User: The target is an MftR C-terminal domain-containing protein from Streptomycetaceae.

Target sequence: MTRTSSRAWAARNPSAKLASRPAGEPPSTALLRTVLVPLTTCGAHSEKALPLVRLILRTPALHARFLERQAQWREGLSTELARRLGLDPAADLYPHLAAGMALTAFDTVLWRWSESEAGDDPTELAEQAFAVIGTSLDTVG

Starting minibinder: EEKLEERLRKMKKLIKSFRELMKELREEIKKNPDDGDDGEFLFFVYDQFKDLKKELKKQYKKLKKKKKKLKKQ

Here is the predicted structure of the unmutated complex.
Amino acid sequence: MTRTSSRAWAARNPSAKLASRPAGEPPSTALLRTVLVPLTTCGAHSEKALPLVRLILRTPALHARFLERQAQWREGLSTELARRLGLDPAADLYPHLAAGMALTAFDTVLWRWSESEAGDDPTELAEQAFAVIGTSLDTVG
Amino acid sequence: EEKLEERLRKMKKLIKSFRELMKELREEIKKNPDDGDDGEFLFFVYDQFKDLKKELKKQYKKLKKKKKKLKKQ
Repeated sequence: MTRTSSRAWAARNPSAKLASRPAGEPPSTALLRTVLVPLTTCGAHSEKALPLVRLILRTPALHARFLERQAQWREGLSTELARRLGLDPAADLYPHLAAGMALTAFDTVLWRWSESEAGDDPTELAEQAFAVIGTSLDTVG
Repeated sequence: EEKLEERLRKMKKLIKSFRELMKELREEIKKNPDDGDDGEFLFFVYDQFKDLKKELKKQYKKLKKKKKKLKKQ
């Protein structure tokens, strides 16, 4: 894999972070760590990122484009979850369902962070969201 | 009108902020030879902002056209 291929691969396969997680890690933990990367990146650059995220979430055309990108992310996460758990994405509902749940939590955290004033670190919010869905995410082996 | 002018000023500032954030992310990627998982995900974030900036510029142009029409009425 060349550096150019690595860059193109990452832009098209957002599941690389999930793939790097320890094999025995519960899905809830692995997915939390995965969605934390874009969230903490926004937090680290909050002065510039916060007004942009607010605009994206509140402008229908921008929000629609954002959701299109999330569909690609969901597919990558679903494929990787299936590989990690030995599941068949064509036969098992879990991979796509779990990926969707994780992205719903991501959206919830992003929206709540966008309402914060001081550019708060979204880590605690993400942990809270995943605590809500964690049991469901971990009901599959 | 004045609300339209304010929206245009805010959008122009945000397009500049997109540009600046994207420059910071790209420079961090170039300076850091570590191509690990975080470096690859920074490219994903960069690409996301690139698509959204393009859409915002389209919306800015539409609004600027609308302002010019109102000004001539």

Expert: All structures and outcomes here are computed predictions, untested by experiment.

User: The first round is R26K, in the binder's first helix. What does Arg26 touch, and what happens?

Expert: The starting design has no reliable placement on the target, so Arg26 has no known partners. The mutant ranks about level and is just as unsettled, so the starting design remains the current lead.

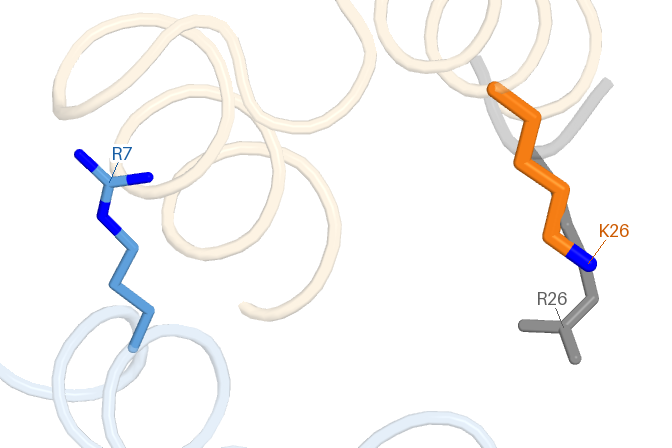
R26K near target Arg7, with the old side chain gray, the new one orange and the target blue. Each close-up shows one of several predicted models, with close polar atoms joined by dashes; some don't hold up in repeat predictions, and the text doesn't count them.

User: What about E28D, in the same helix?

Expert: Glu28 has no defined contacts either. This mutation ranks higher and becomes the current lead. The binder now settles into place, with Asp28 hydrogen-bonded to target His45. The shorter side chain may hold its carboxylate at a better distance.

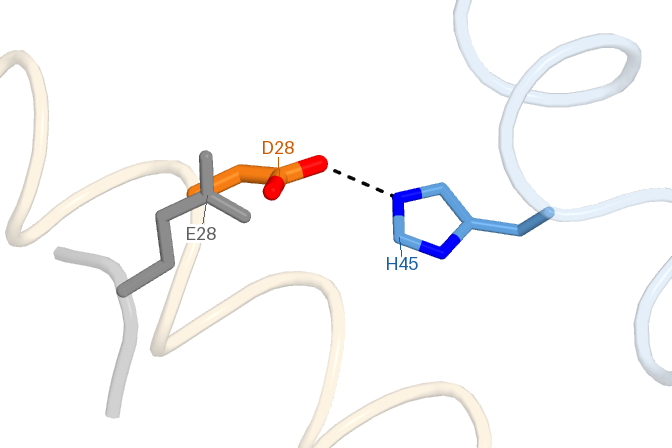
E28D with target His45.

User: Next is D37E, in the second helix. Asp37 forms a salt bridge with target Lys17 and a hydrogen bond with Ser20.

Expert: The ranking hardly moves, and Asp37 stays. Glu37 rests against target Ala16, Lys17 and Ser20 without either bond, suggesting that those bonds contribute little.

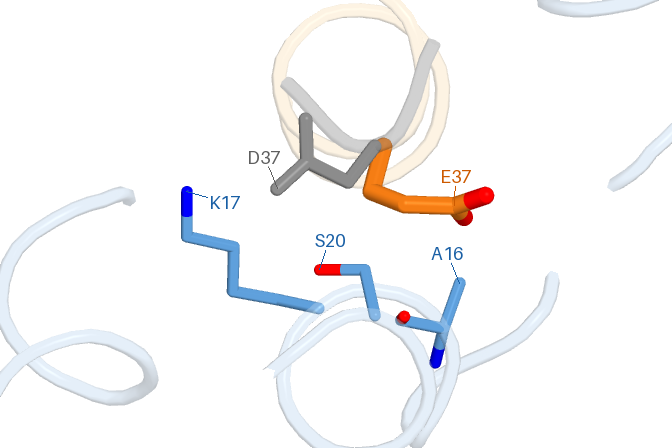
D37E with target Ala16, Lys17 and Ser20.

User: And L42F? Leu42 lies against target Thr41.

Expert: It comes out even and is not kept. Phe42 also meets Thr41, while gains and losses elsewhere appear to cancel. The larger ring seems tolerated but unneeded.

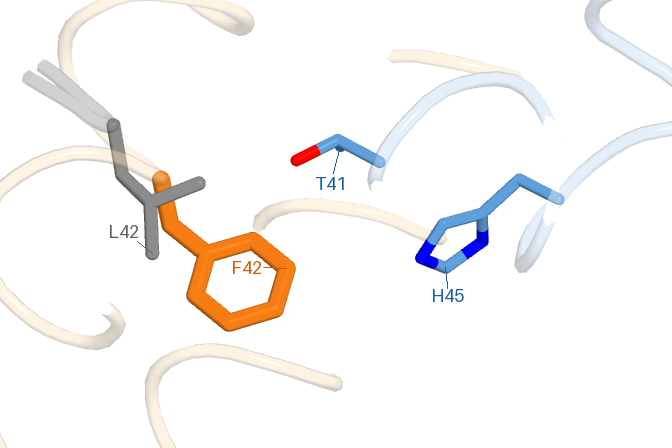
L42F with target Thr41 and His45.

User: D37N removes the charge that pairs with target Lys17. How does it fare?

Expert: Predicted binding is about the same, so the current lead stands. Asn37 touches target Ala16 and Ser20 but not Lys17, another sign that this salt bridge is dispensable.

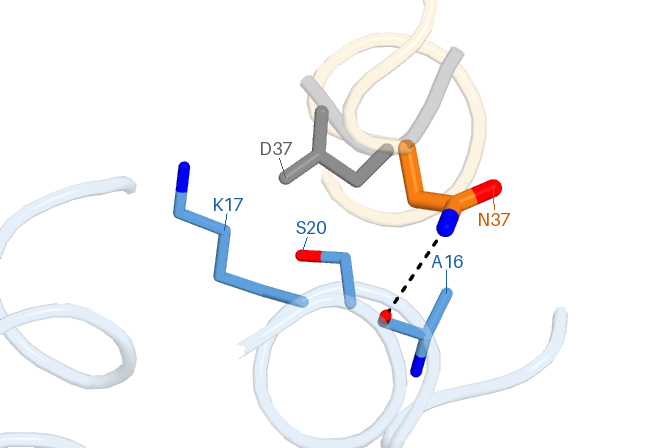
D37N with target Ala16, Lys17 and Ser20.

User: In the first helix, Leu21 sits among target His45, Lys48, Ala49 and Leu52. What does L21I do?

Expert: It ranks lower and is dropped. The binder no longer has a dependable placement. Isoleucine is equally hydrophobic but branches nearer the backbone, so this site probably needs leucine's shape.

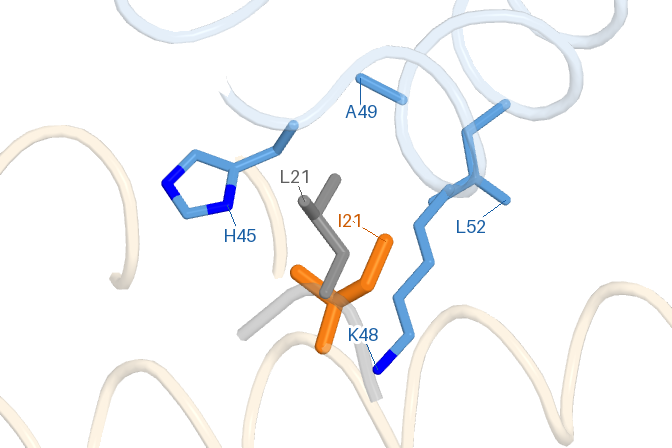
L21I with target His45, Lys48, Ala49 and Leu52.

User: Then D28G, at the residue hydrogen-bonded to target His45?

Expert: That comes out behind in the prediction, so Asp28 is retained. The binder's position becomes uncertain again. Glycine cannot make the side-chain bond and tends to loosen helices, and either effect could be responsible.

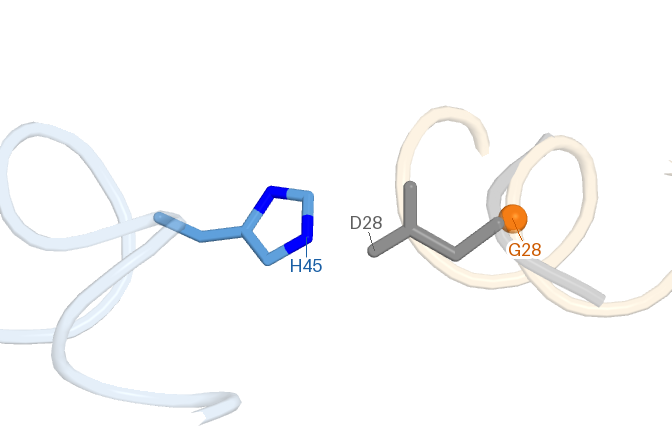
D28G with target His45, the variant overlaid on the earlier design's pose.

User: How about E24L? Glu24 hydrogen-bonds to target His45 and forms a salt bridge with Lys48.

Expert: The two designs rank alike, and Glu24 stays. Leu24 leans on both target residues, while binder Glu20 takes up a salt bridge with Lys48, which may compensate.

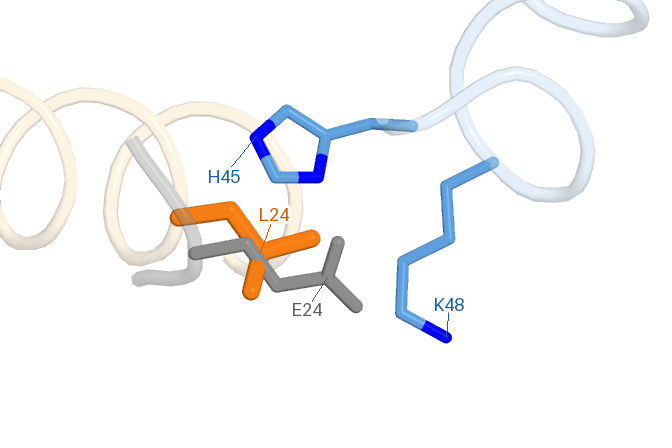
E24L with target His45 and Lys48.

User: Now F41Q, in the second helix. Phe41 contacts target Pro14, Lys17, Val37, Pro38 and Trp73.

Expert: It is predicted to boost binding greatly and becomes the current lead, joining E28D. Gln41 keeps only Lys17 and Val37, but binder Phe44 gains target Ala11, Asn13 and Pro38. The ring at position 41 may have been crowding a patch that Phe44 fills better.

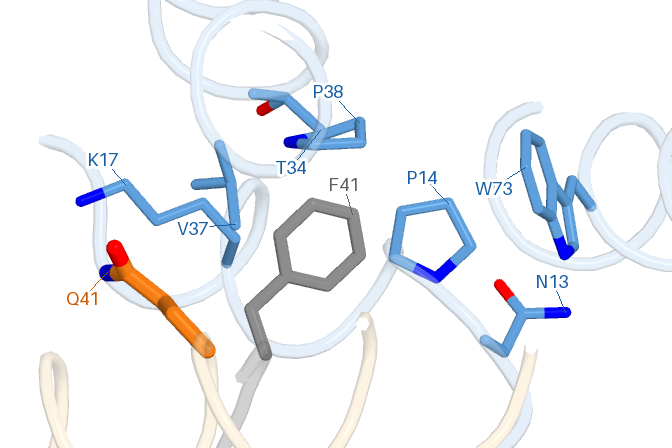
F41Q with target Asn13, Pro14, Lys17, Thr34, Val37, Pro38 and Trp73.

User: One turn along, Val45 nestles against target Val37, Pro38 and Thr41. What comes of V45N?

Expert: It ranks far lower and is discarded. The binder adopts a different pose, with Asn45 against target Trp9. A polar amide probably suits valine's largely nonpolar patch poorly.

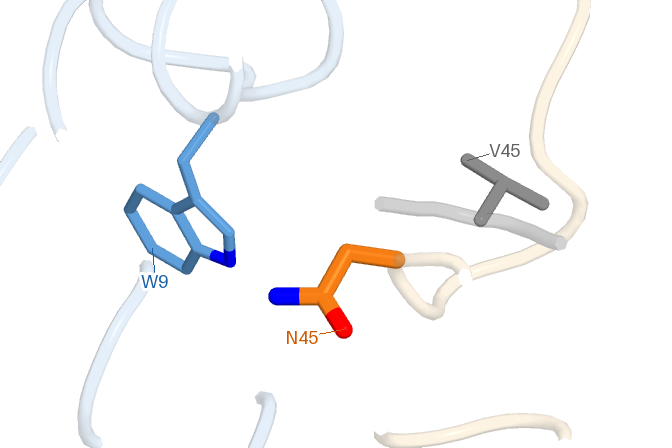
V45N with target Trp9, the old binder overlaid on the new pose.

User: And V45D, at that same patch?

Expert: This also falls far behind in the prediction, so Val45 remains. Asp45 only grazes target Arg12, and the binder shifts, pulling its Leu21 off target His45 and Lys48. Burying a charge in the original site would likely be costly.

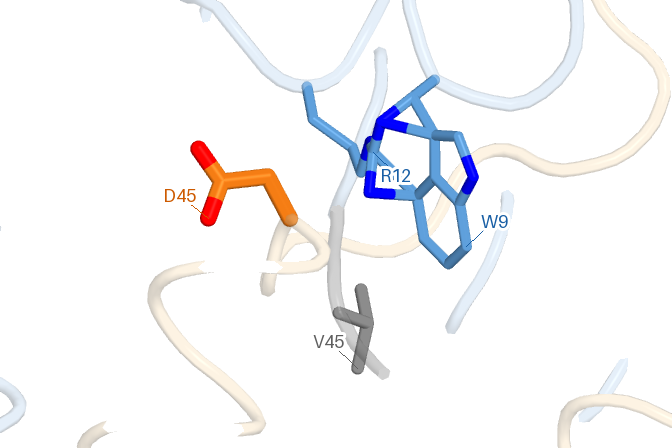
V45D with target Trp9 and Arg12, the old binder overlaid on the new pose.

User: Farther along that helix, Asp51 forms salt bridges with target Arg65 and Arg69. What about D51S?

Expert: The ranking is essentially unchanged, and Asp51 stays. Ser51 hydrogen-bonds to both arginines, so a short, neutral polar group seems able to stand in for the charge.

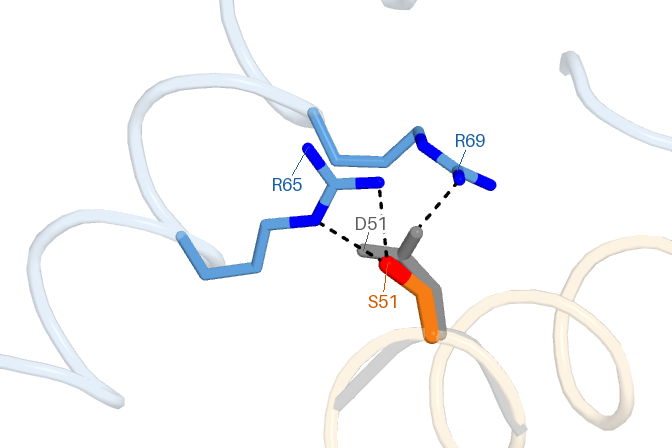
D51S with target Arg65 and Arg69.

User: Its neighbor Leu52 touches target Ile56, Arg65 and Phe66. How does L52W do?

Expert: It comes out level and is not adopted. Trp52 keeps Ile56 and Phe66, trades Arg65 for Leu62, and hydrogen-bonds to the Leu62 backbone. The site apparently has room for the bulk without rewarding it.

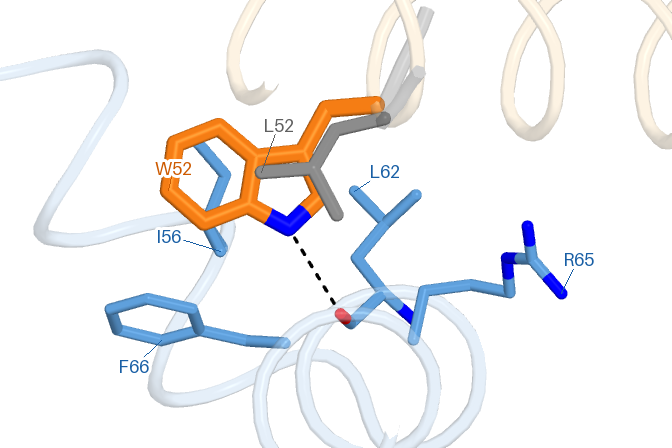
L52W with target Ile56, Leu62, Arg65 and Phe66.

User: D51E lengthens the residue paired with target Arg65 and Arg69. What happens?

Expert: It is predicted to diminish binding, so the current lead holds. Glu51 touches Arg69 but makes neither salt bridge. Since serine was tolerated, length probably matters more here than charge.

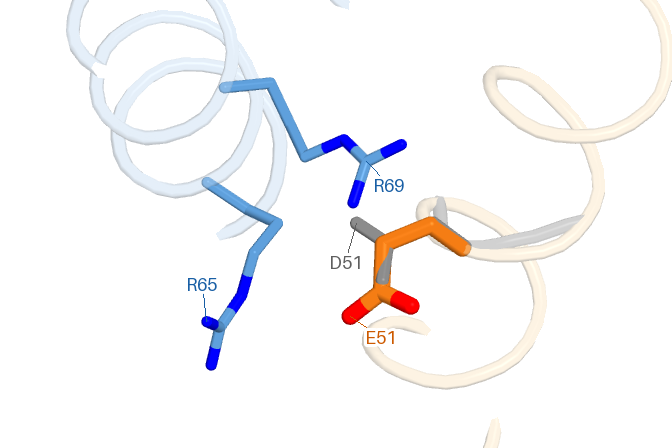
D51E with target Arg65 and Arg69.

User: In the first helix, Ser17 touches target Leu52. What does S17L do?

Expert: It comes out ahead in the prediction and becomes the current lead, alongside E28D/F41Q. Leu17 reaches target Lys48 and Pro51 as well as Leu52, and binder Glu40 gains a salt bridge with target Arg7. Leucine likely covers this nonpolar surface better, and it also favors helices.

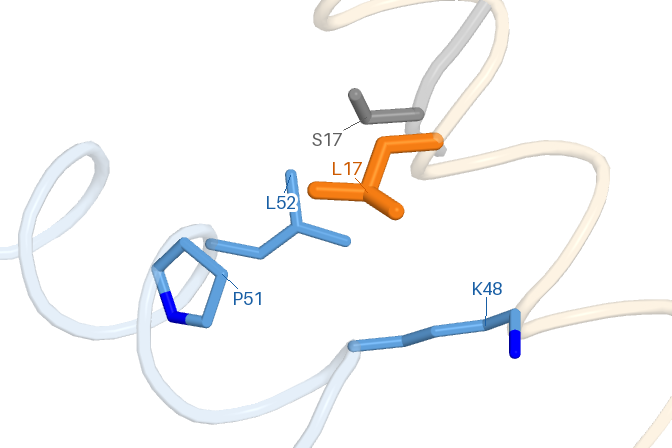
S17L with target Lys48, Pro51 and Leu52.

User: What does V45N do on this background, where Val45 still meets target Val37, Pro38 and Thr41?

Expert: It again ranks far lower and is rejected. Asn45 finds no lasting partner, and the binder shifts, separating its Leu17 from target Leu52 and its Phe18 from target Ile56. The better first helix apparently cannot offset a polar residue here.

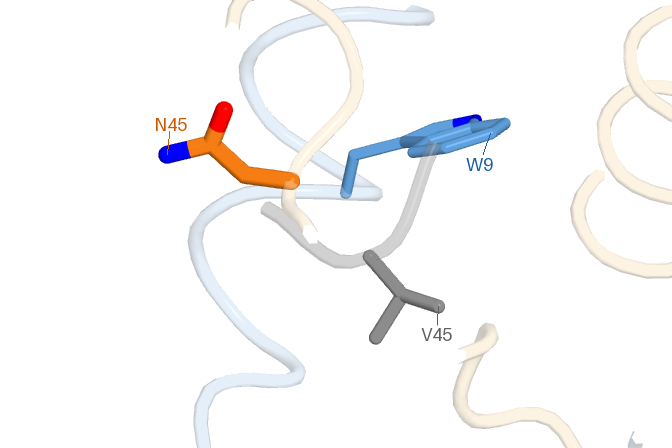
V45N with target Trp9, the old binder overlaid on the new pose.

User: Which design is best overall?

Expert: The one carrying S17L/E28D/F41Q, which ranks far higher than the start and has a confidently predicted interface.

Final sequence: EEKLEERLRKMKKLIKLFRELMKELREDIKKNPDDGDDGEQLFFVYDQFKDLKKELKKQYKKLKKKKKKLKKQ

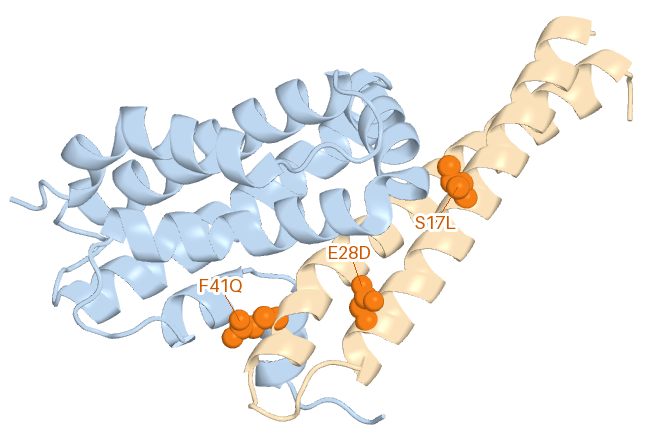
The final complex, with the target pale blue, the binder pale orange and the side chains that differ from the start as orange spheres.

User: So what does this target want from a binder?

Expert: The predictions favor two helices with well-fitted nonpolar side chains, flanked by polar ones. On the first, they favor leucine at binder positions 17 and 21, covering the target surface from His45 to Leu52, and a short aspartate at 28 to bond with target His45.

On the second, they favor Val45 against target Val37, Pro38 and Thr41, with glutamine preferred to phenylalanine at binder position 41. Binder Phe44 spreads over target Pro14, Val37, Pro38 and Trp73, while binder Phe18 and Phe49 meet target Ile56, though none of these phenylalanines was varied. Position 51 suits aspartate or serine facing target Arg65 and Arg69, and position 52 accepts leucine or tryptophan beside target Phe66. Binder positions 24, 37 and 42 tolerated the substitutions tried.

The predictions disfavor isoleucine at binder position 21, glycine or glutamate at 28, glutamate at 51 and, most strongly, asparagine or aspartate at 45.